# Side-chain changes in a nanobody against a NIPSNAP family protein

The target is a NIPSNAP family protein from Actinomycetes.

Target sequence: MFYEIRRENGFPGKGDDLARSMADQVIPVHEANGMTVLGSFRIPDEDAVVWIRRFTSVAEKVEILEAVHESAEWQGIEEAVAGVVKNSETTRLEALPGSALQ

Starting nanobody, numbered sequentially like the target: QVQLQESGGGSVQAGGSLRLSCVASGSVSRIFLMDWYRQAPGKQRELVAGINIYGYTDYGDFVKGRFTISRDNAKNTVYLQMDSLKPEDTAVYYCAALPSLGSDPNDLYWGHGTQVTVSS

Folding the sequences together gives this model.
């Protein structure tokens, strides 16, 4: 089991559009395809959103992302998302002993 | 699996121009984002320009309108037109590709790089 913190960096001035797209479209499509999303956050004063995901295995991550990318819902929103998300950063995390998230 | 091959590097006098190309091959039915990065000796690799499959672009601040990125989706090829070159632009230039919008950016595919040298 591992976690990811993912930062979506928006195009300049697109932070509000990015946050709306993430909350209303992107994250729900990922959850509908089986992704466990622990939280999502707007970074104040930046055009950026951070969200935290949990996977039981790399194989589960691959299956979920393939299902998302093949879904009609994702294909219907991809171009709009591509106009607000400039790039992304992902950091893999493993729980420390005693962490409330295991 | 994606393989990237850069071309168009070389030596040029300050104020000159070069055009870089990068062709993607392999399992490449669709590549969401294609980028150019550069790395000078002793420096960190930095983004020069990126373009996604829908034509949205991003440029590093140091570019200041001197470089233009474009792509031909049918050929899975990205181009970097580099004008008004300065000695500070001397670096190895790398092509990078991200297959899908939701892909892990740590899973970028990288080319082998092409040397650009700008003489004063």
């Amino acid at each position: 089991m591992f976690y990811e913190i993912r930062r979506e960096n928006g195009f300049p001035g697109k932070g509000d559009d990015l946050a709306r797209s993430m909350a209303d479209q992107v994250i729900p499509v990922h959850e509908a395809n089986g992704m466990t999303v622990l939280g999502s956050f707007r970074i104040p004063d930046e055009d950026a959103v951070v969200w935290i995901r949990r996977f039981t295995s790399v194989a589960e991550k691959v299956e979920i992302l393939e299902a998302v990318h093949e879904s009609a819902e994702w294909q219907g929103i991809e171009e709009a998302v591509a106009g607000v998300v400039k790039n992304s950063e992902t950091t893999r995390l493993e729980a420390l002993p005693g962490s409330a998230l295991q | 699996q994606v393989q990237l091959q850069e071309s168009g590097g070389g030596s040029v006098q300050a104020g000159g121009s070069l055009r870089l190309s990068c062709v993607a091959s392999g399992s490449v039915s669709r590549i969401f984002l294609m980028d150019w990065y550069r790395q000078a000796p002793g420096k960190q690799r930095e983004l020069v320009a990126g373009i996604n499959i829908y034509g949205y672009t991003d440029y590093g601040d140091f570019v200041k309108g001197r470089f233009t990125i474009s792509r031909d989706n049918a050929k899975n090829t990205v181009y970097l037109q580099m004008d008004s070159l300065k000695p500070e632009d001397t670096a190895v230039y790398y092509c990078a590709a991200l297959p899908s919008l939701g892909s892990d950016p740590n899973d970028l595919y990288w080319g082998h790089g092409t040397q650009v040298t700008v003489s004063s």

All structures and binding effects described here are predicted by computation rather than measured in a laboratory.

## Y to H at position 54 and P to Y at position 105

The binder's Y54, in CDR2, hydrogen-bonds to target E78 and rests against E78, E79 and A82 on a helix. P105, in CDR3, grazes target R6 and S88 to T90. Predicted affinity decreases, so the starting design remains the running best.

H54 keeps the tyrosine's contacts, while Y105 meets target N87 and E89 and pairs its backbone with S88. However, binder S100 leaves target H69, and D104 loses its salt bridge to target K61. A shift in CDR3 may be responsible.

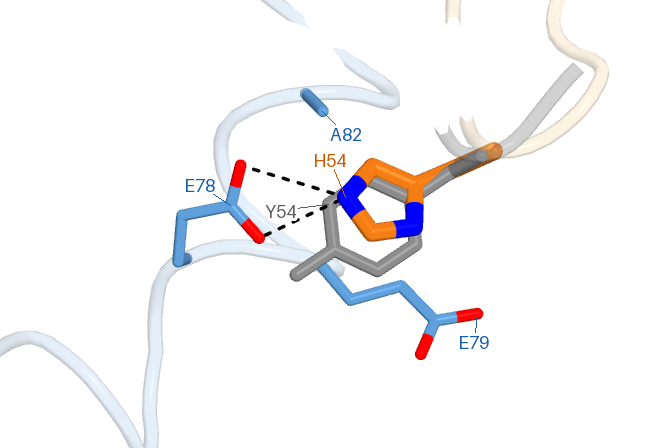
Y to H at position 54 beside target E78, E79 and A82, with the old side chain gray, the new one orange and target residues blue. These views use one predicted model apiece and draw its polar contacts as dashes; the text follows the consensus of the predictions, so the two can differ.

## Y to M at position 54 and S to N at position 100

This mutant replaces Y54, the partner of target E78, and CDR3's S100, which touches target H69. The pair is predicted to be deleterious and is dropped.

N100 adds a hydrogen bond to H69, but M54 retains only E79 and A82. Losing E78 plausibly outweighs the gain.

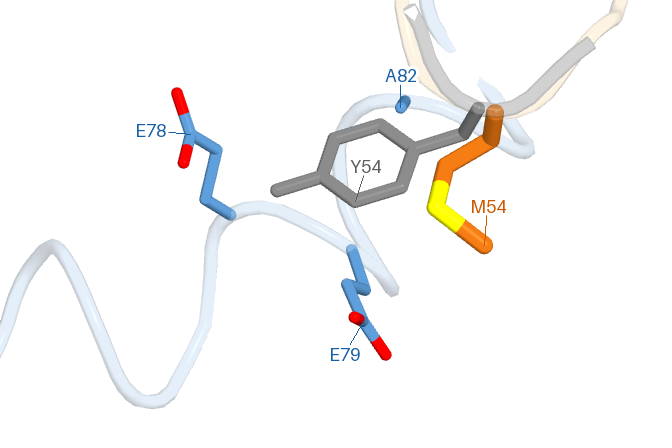
Y to M at position 54, with target E78, E79 and A82.

## S to R at position 100 and G to S at position 102

In CDR3, S100 lies against target H69, and G102 brushes R6, L65 and H69. Predicted affinity increases greatly, and this mutant becomes the running best.

R100 keeps H69 and forms a salt bridge with target E66, while S102 only skims R6 and L65. A long, positive side chain reaching an acidic neighbor is an attractive explanation, although serine could also help by restraining the loop.

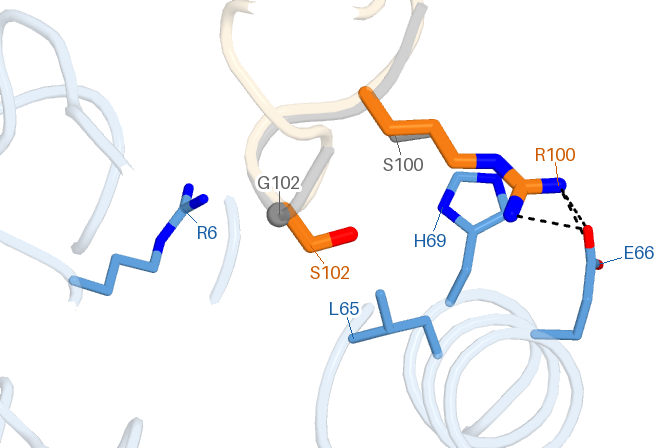
S to R at position 100 and G to S at position 102, with target R6, L65, E66 and H69.

## P to D at position 105

The binder's P105 now rests on target S88, in a strand. The change is predicted to be neutral and is not kept.

D105 makes only glancing contact with S88, suggesting that the proline's packing contributes little.

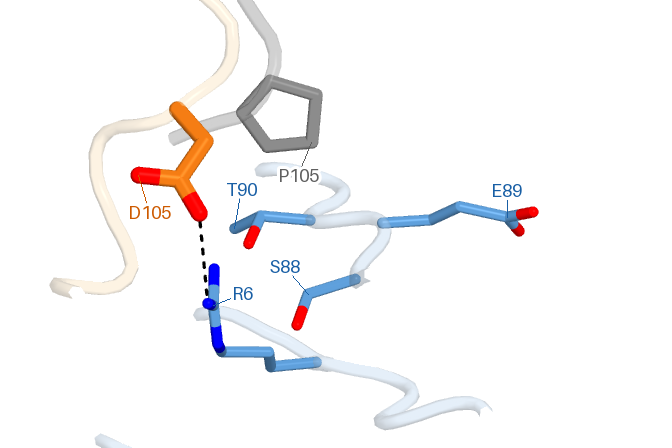
P to D at position 105, with target R6, S88, E89 and T90.

## Y to F at position 54 and Y to E at position 56

In CDR2, Y54 bonds to target E78, while Y56 covers F11, A82 and G83. Predicted affinity decreases sharply, and both tyrosines stay.

The mutant has no reliable modelled pose. Phenylalanine lacks a hydroxyl for hydrogen bonding, and glutamate brings charge to a nonpolar patch; either could be costly.

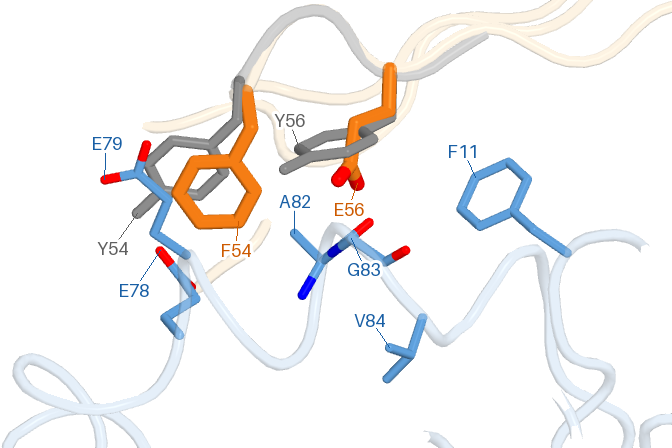
Y to F at position 54 and Y to E at position 56, laid onto the earlier pose, with target F11, E78, E79, A82, G83 and V84.

## P to I at position 105

Again the residue replaced is P105, against target S88. Predicted affinity is essentially unchanged, so proline remains.

I105 touches target N87 and, having the backbone NH that proline lacks, can pair with S88. Binder S102 and D104 gain hydrogen bonds to target R6 and T90, but D104 loses its K61 salt bridge. These effects may cancel.

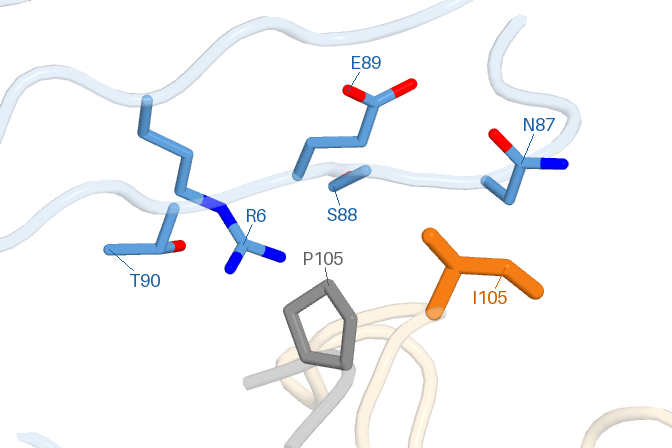
P to I at position 105, with target R6, N87, S88, E89 and T90.

## D to E at position 58

D58, in CDR2, leans on target K86. Lengthening it is predicted to be deleterious, and aspartate stays.

E58 gains a salt bridge with K86 and a hydrogen bond to target N87, so the contacts do not explain the result.

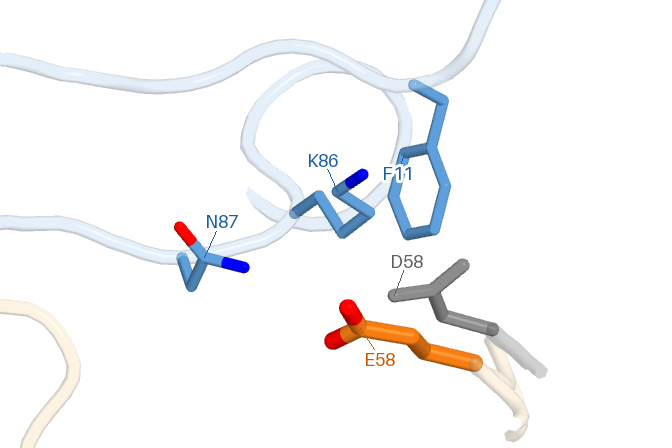
D to E at position 58, with target F11, K86 and N87.

## N to D at position 52

N52, in CDR2, hydrogen-bonds to the backbone of target A82. This change is predicted to be strongly deleterious and is discarded.

No dependable pose emerges. Asparagine's amide can donate a hydrogen bond to a backbone carbonyl, whereas aspartate's carboxylate cannot, which probably accounts for the loss.

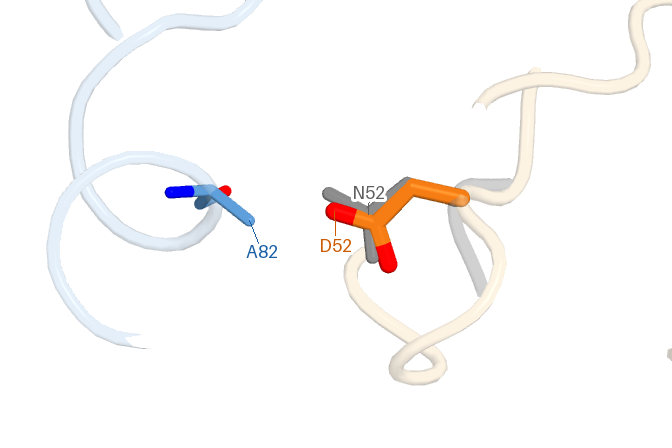
N to D at position 52, laid onto the earlier pose, with target A82.

## Y to G at position 56

Here the binder loses the ring that covers target F11, A82 and G83. A large decrease in predicted affinity follows, and Y56 is retained.

G56 makes no lasting contact, and binder N52 loses its bond to A82. The ring seems both to bury nonpolar surface and to steady its neighbor.

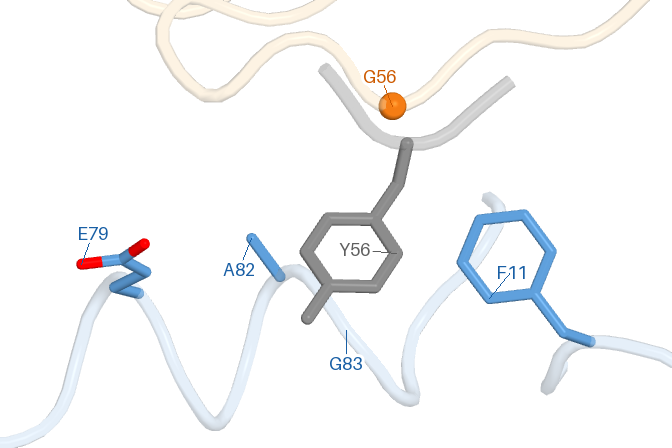
Y to G at position 56, with target F11, E79, A82 and G83.

## S to M at position 102 and L to Q at position 108

In CDR3, S102 only grazes target R6 and L65, and L108 has no persistent target contact. Together the changes are predicted to be beneficial, and both enter the running best.

M102 reaches target E8, V26, W74, V81 and V85, and binder L101 switches its backbone hydrogen bond from target R6 to H69. Q108 stays clear of the target. Methionine filling a largely hydrophobic pocket is the likely reason, though it is not tested alone.

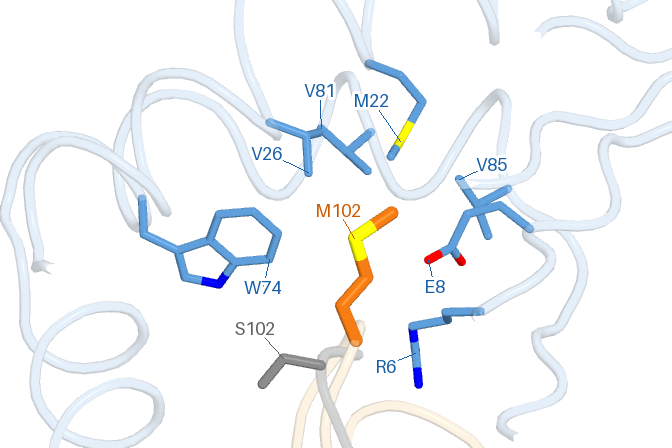
S to M at position 102, with target R6, E8, M22, V26, W74, V81 and V85.

## R to S at position 100 and L to V at position 101

The binder's R100 engages target E66 and H69. L101 bonds to H69 through its backbone and nestles against W74, E78, V81 and A82. Predicted affinity decreases steeply, and neither change is kept.

The model cannot place this mutant with confidence. Serine gives up arginine's reach and charge, and valine may be too short for leucine's site.

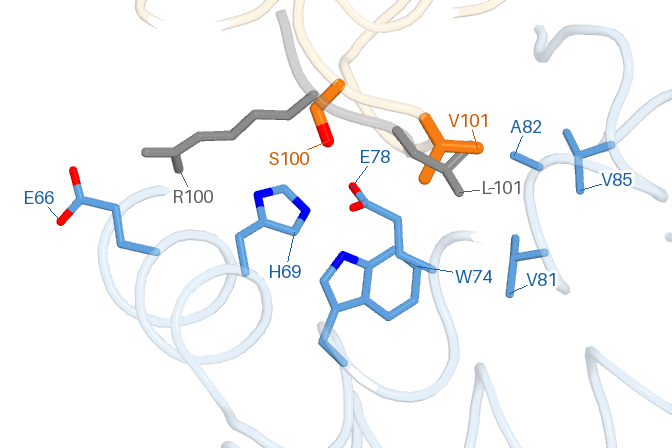
R to S at position 100 and L to V at position 101, with target E66, H69, W74, E78, V81, A82 and V85.

## Y to V at position 54 and S to L at position 103

Y54 holds target E78, while S103, in CDR3, hydrogen-bonds through its backbone to target R6. The mutant is predicted to be highly deleterious and is set aside.

L103 preserves the backbone bond, but V54 loses E78. Binder Y56 also slips off A82, and L101 off E78 and H69. A loosened hold on the target's helices may be the cause.

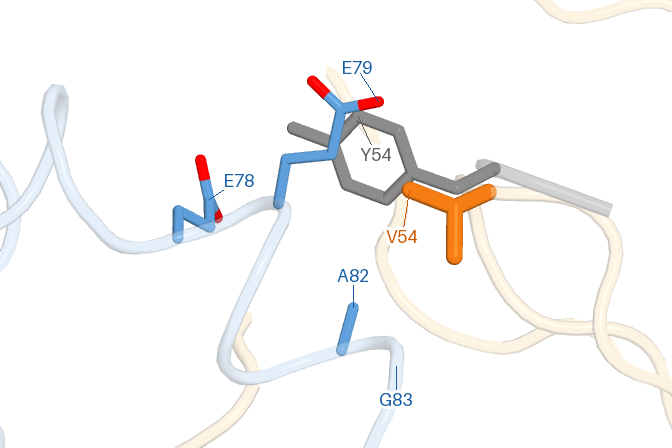
Y to V at position 54, with target E78, E79, A82 and G83.

## S to D at position 103

This time S103, with its backbone bond to target R6, changes alone. Predicted affinity increases, giving a new running best.

D103 keeps that bond. Binder L101 trades target H69 and E78 for a backbone bond to R6, M102 exchanges E8 for H30, and D104 meets T90. Negative charge near R6 may help seat the loop, although no salt bridge from D103 appears.

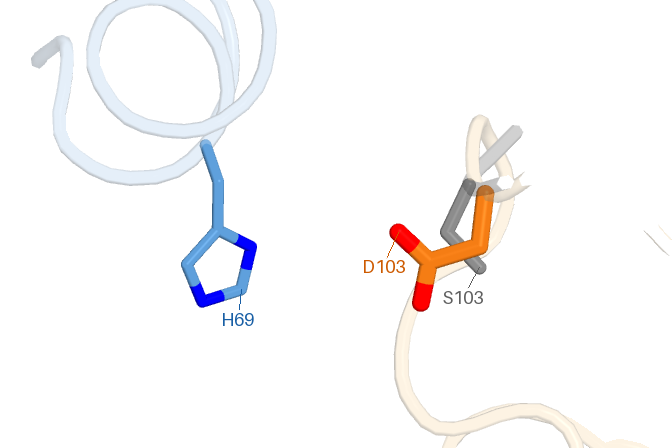
S to D at position 103, with target H69.

## R to G at position 100 and L to P at position 101

The binder's R100 now rests on target H69 without the E66 salt bridge. L101 bonds to R6 and contacts W74, V81 and A82. The pair is predicted to be severely deleterious and is rejected.

The pose becomes uncertain. Glycine removes the side chain facing H69, while proline shortens the hydrophobic reach and probably distorts the loop.

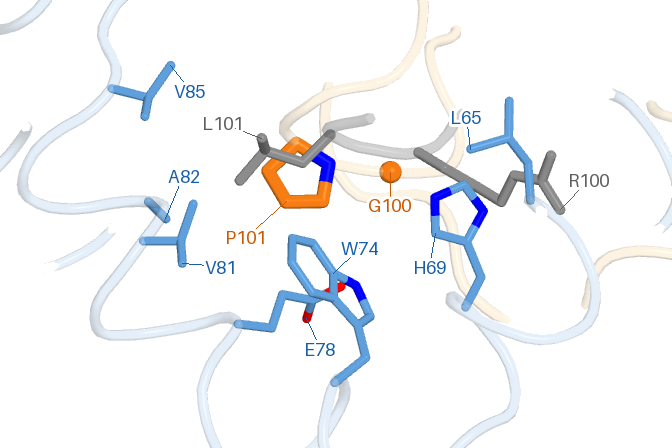
R to G at position 100 and L to P at position 101, with target L65, H69, W74, E78, V81, A82 and V85.

## F to Q at position 32 and R to K at position 100

F32, in CDR1, touches target A82, and R100 touches H69. Predicted affinity decreases substantially, leaving the running best unchanged.

Q32 trades A82 for a hydrogen bond to target E78, and K100 keeps H69. Binder D58 gains a salt bridge to K86, but L101 and D103 both release R6. Either change could have unsettled CDR3.

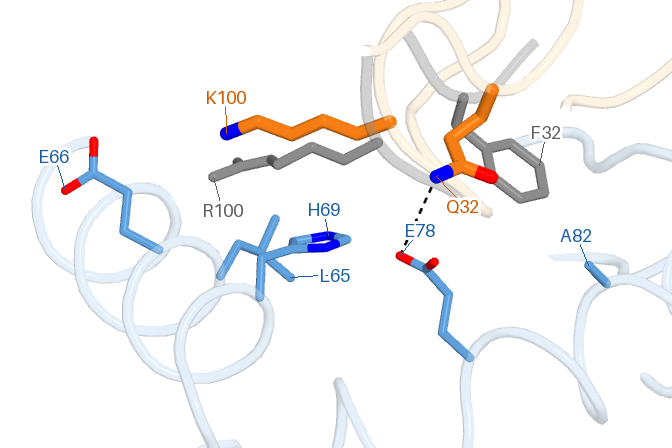
F to Q at position 32 and R to K at position 100, with target L65, E66, H69, E78 and A82.

## Y to L at position 56 and D to T at position 103

The binder's Y56 spans target F11, A82 and G83, and D103 bonds to R6. These changes are predicted to be strongly deleterious, and neither is adopted.

L56 misses A82. T103 keeps its backbone bond, but binder L101 loses R6, and D104 and N106 lose target T90. Both the missing ring and the missing charge may matter.

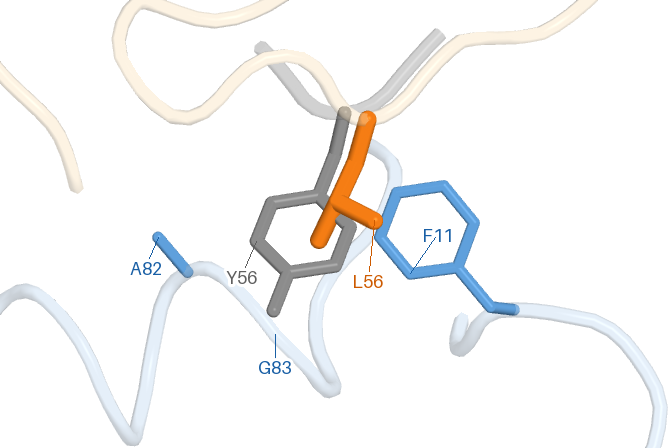
Y to L at position 56, with target F11, A82 and G83.

## D to L at position 58 and L to Y at position 101

The binder's D58 adjoins target K86, and L101 fits against W74, V81 and A82. Predicted affinity decreases dramatically, so the running best stands.

No trustworthy pose is found. Tyrosine may overfill leucine's site, and position 58 loses its negative charge beside a lysine.

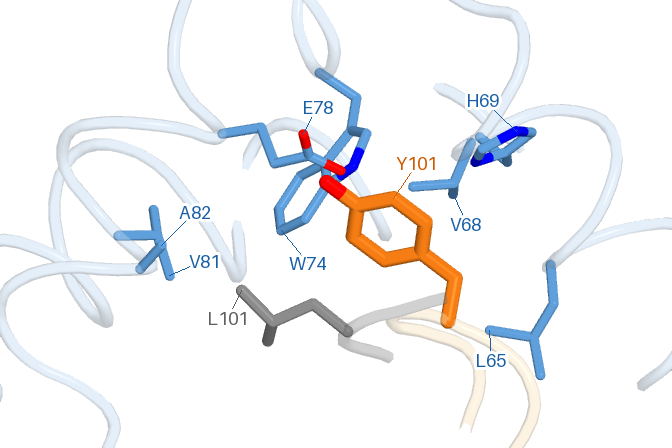
L to Y at position 101, laid onto the earlier pose, with target L65, V68, H69, W74, E78, V81 and A82.

## The final design and what the target favors

The best design carries R100, M102, D103 and Q108. Its modelled interface is confident, and its predicted affinity is far above that of the start.

Final sequence: QVQLQESGGGSVQAGGSLRLSCVASGSVSRIFLMDWYRQAPGKQRELVAGINIYGYTDYGDFVKGRFTISRDNAKNTVYLQMDSLKPEDTAVYYCAALPRLMDDPNDQYWGHGTQVTVSS

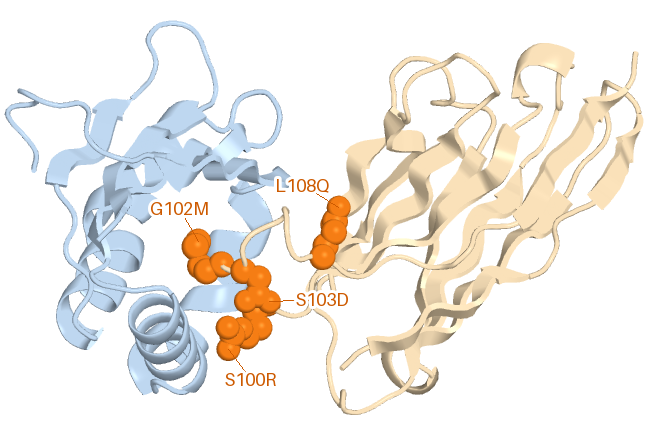
The final complex, with the target pale blue, the binder pale orange and side chains that differ from the start as orange spheres.

Along the target helix from E78 to G83, the predictions favor keeping the binder's amide at position 52 and aromatic ring at 56. Y54, F32 and the salt bridge from R30 to target E78 also persist, although 54 and 32 change only in pairs and 30 is untested.

In CDR3, they favor arginine at 100 beside target H69, leucine at 101 against W74 and V81, methionine at 102 against V26, H30 and W74, and aspartate at 103 near R6. Only the last is supported by a single change. Position 105 tolerates aspartate or isoleucine.

The predictions argue against aspartate at 52, glycine at 56 and glutamate at 58 and, less directly, against replacing L101 or losing the hydrogen bond from position 54 to target E78.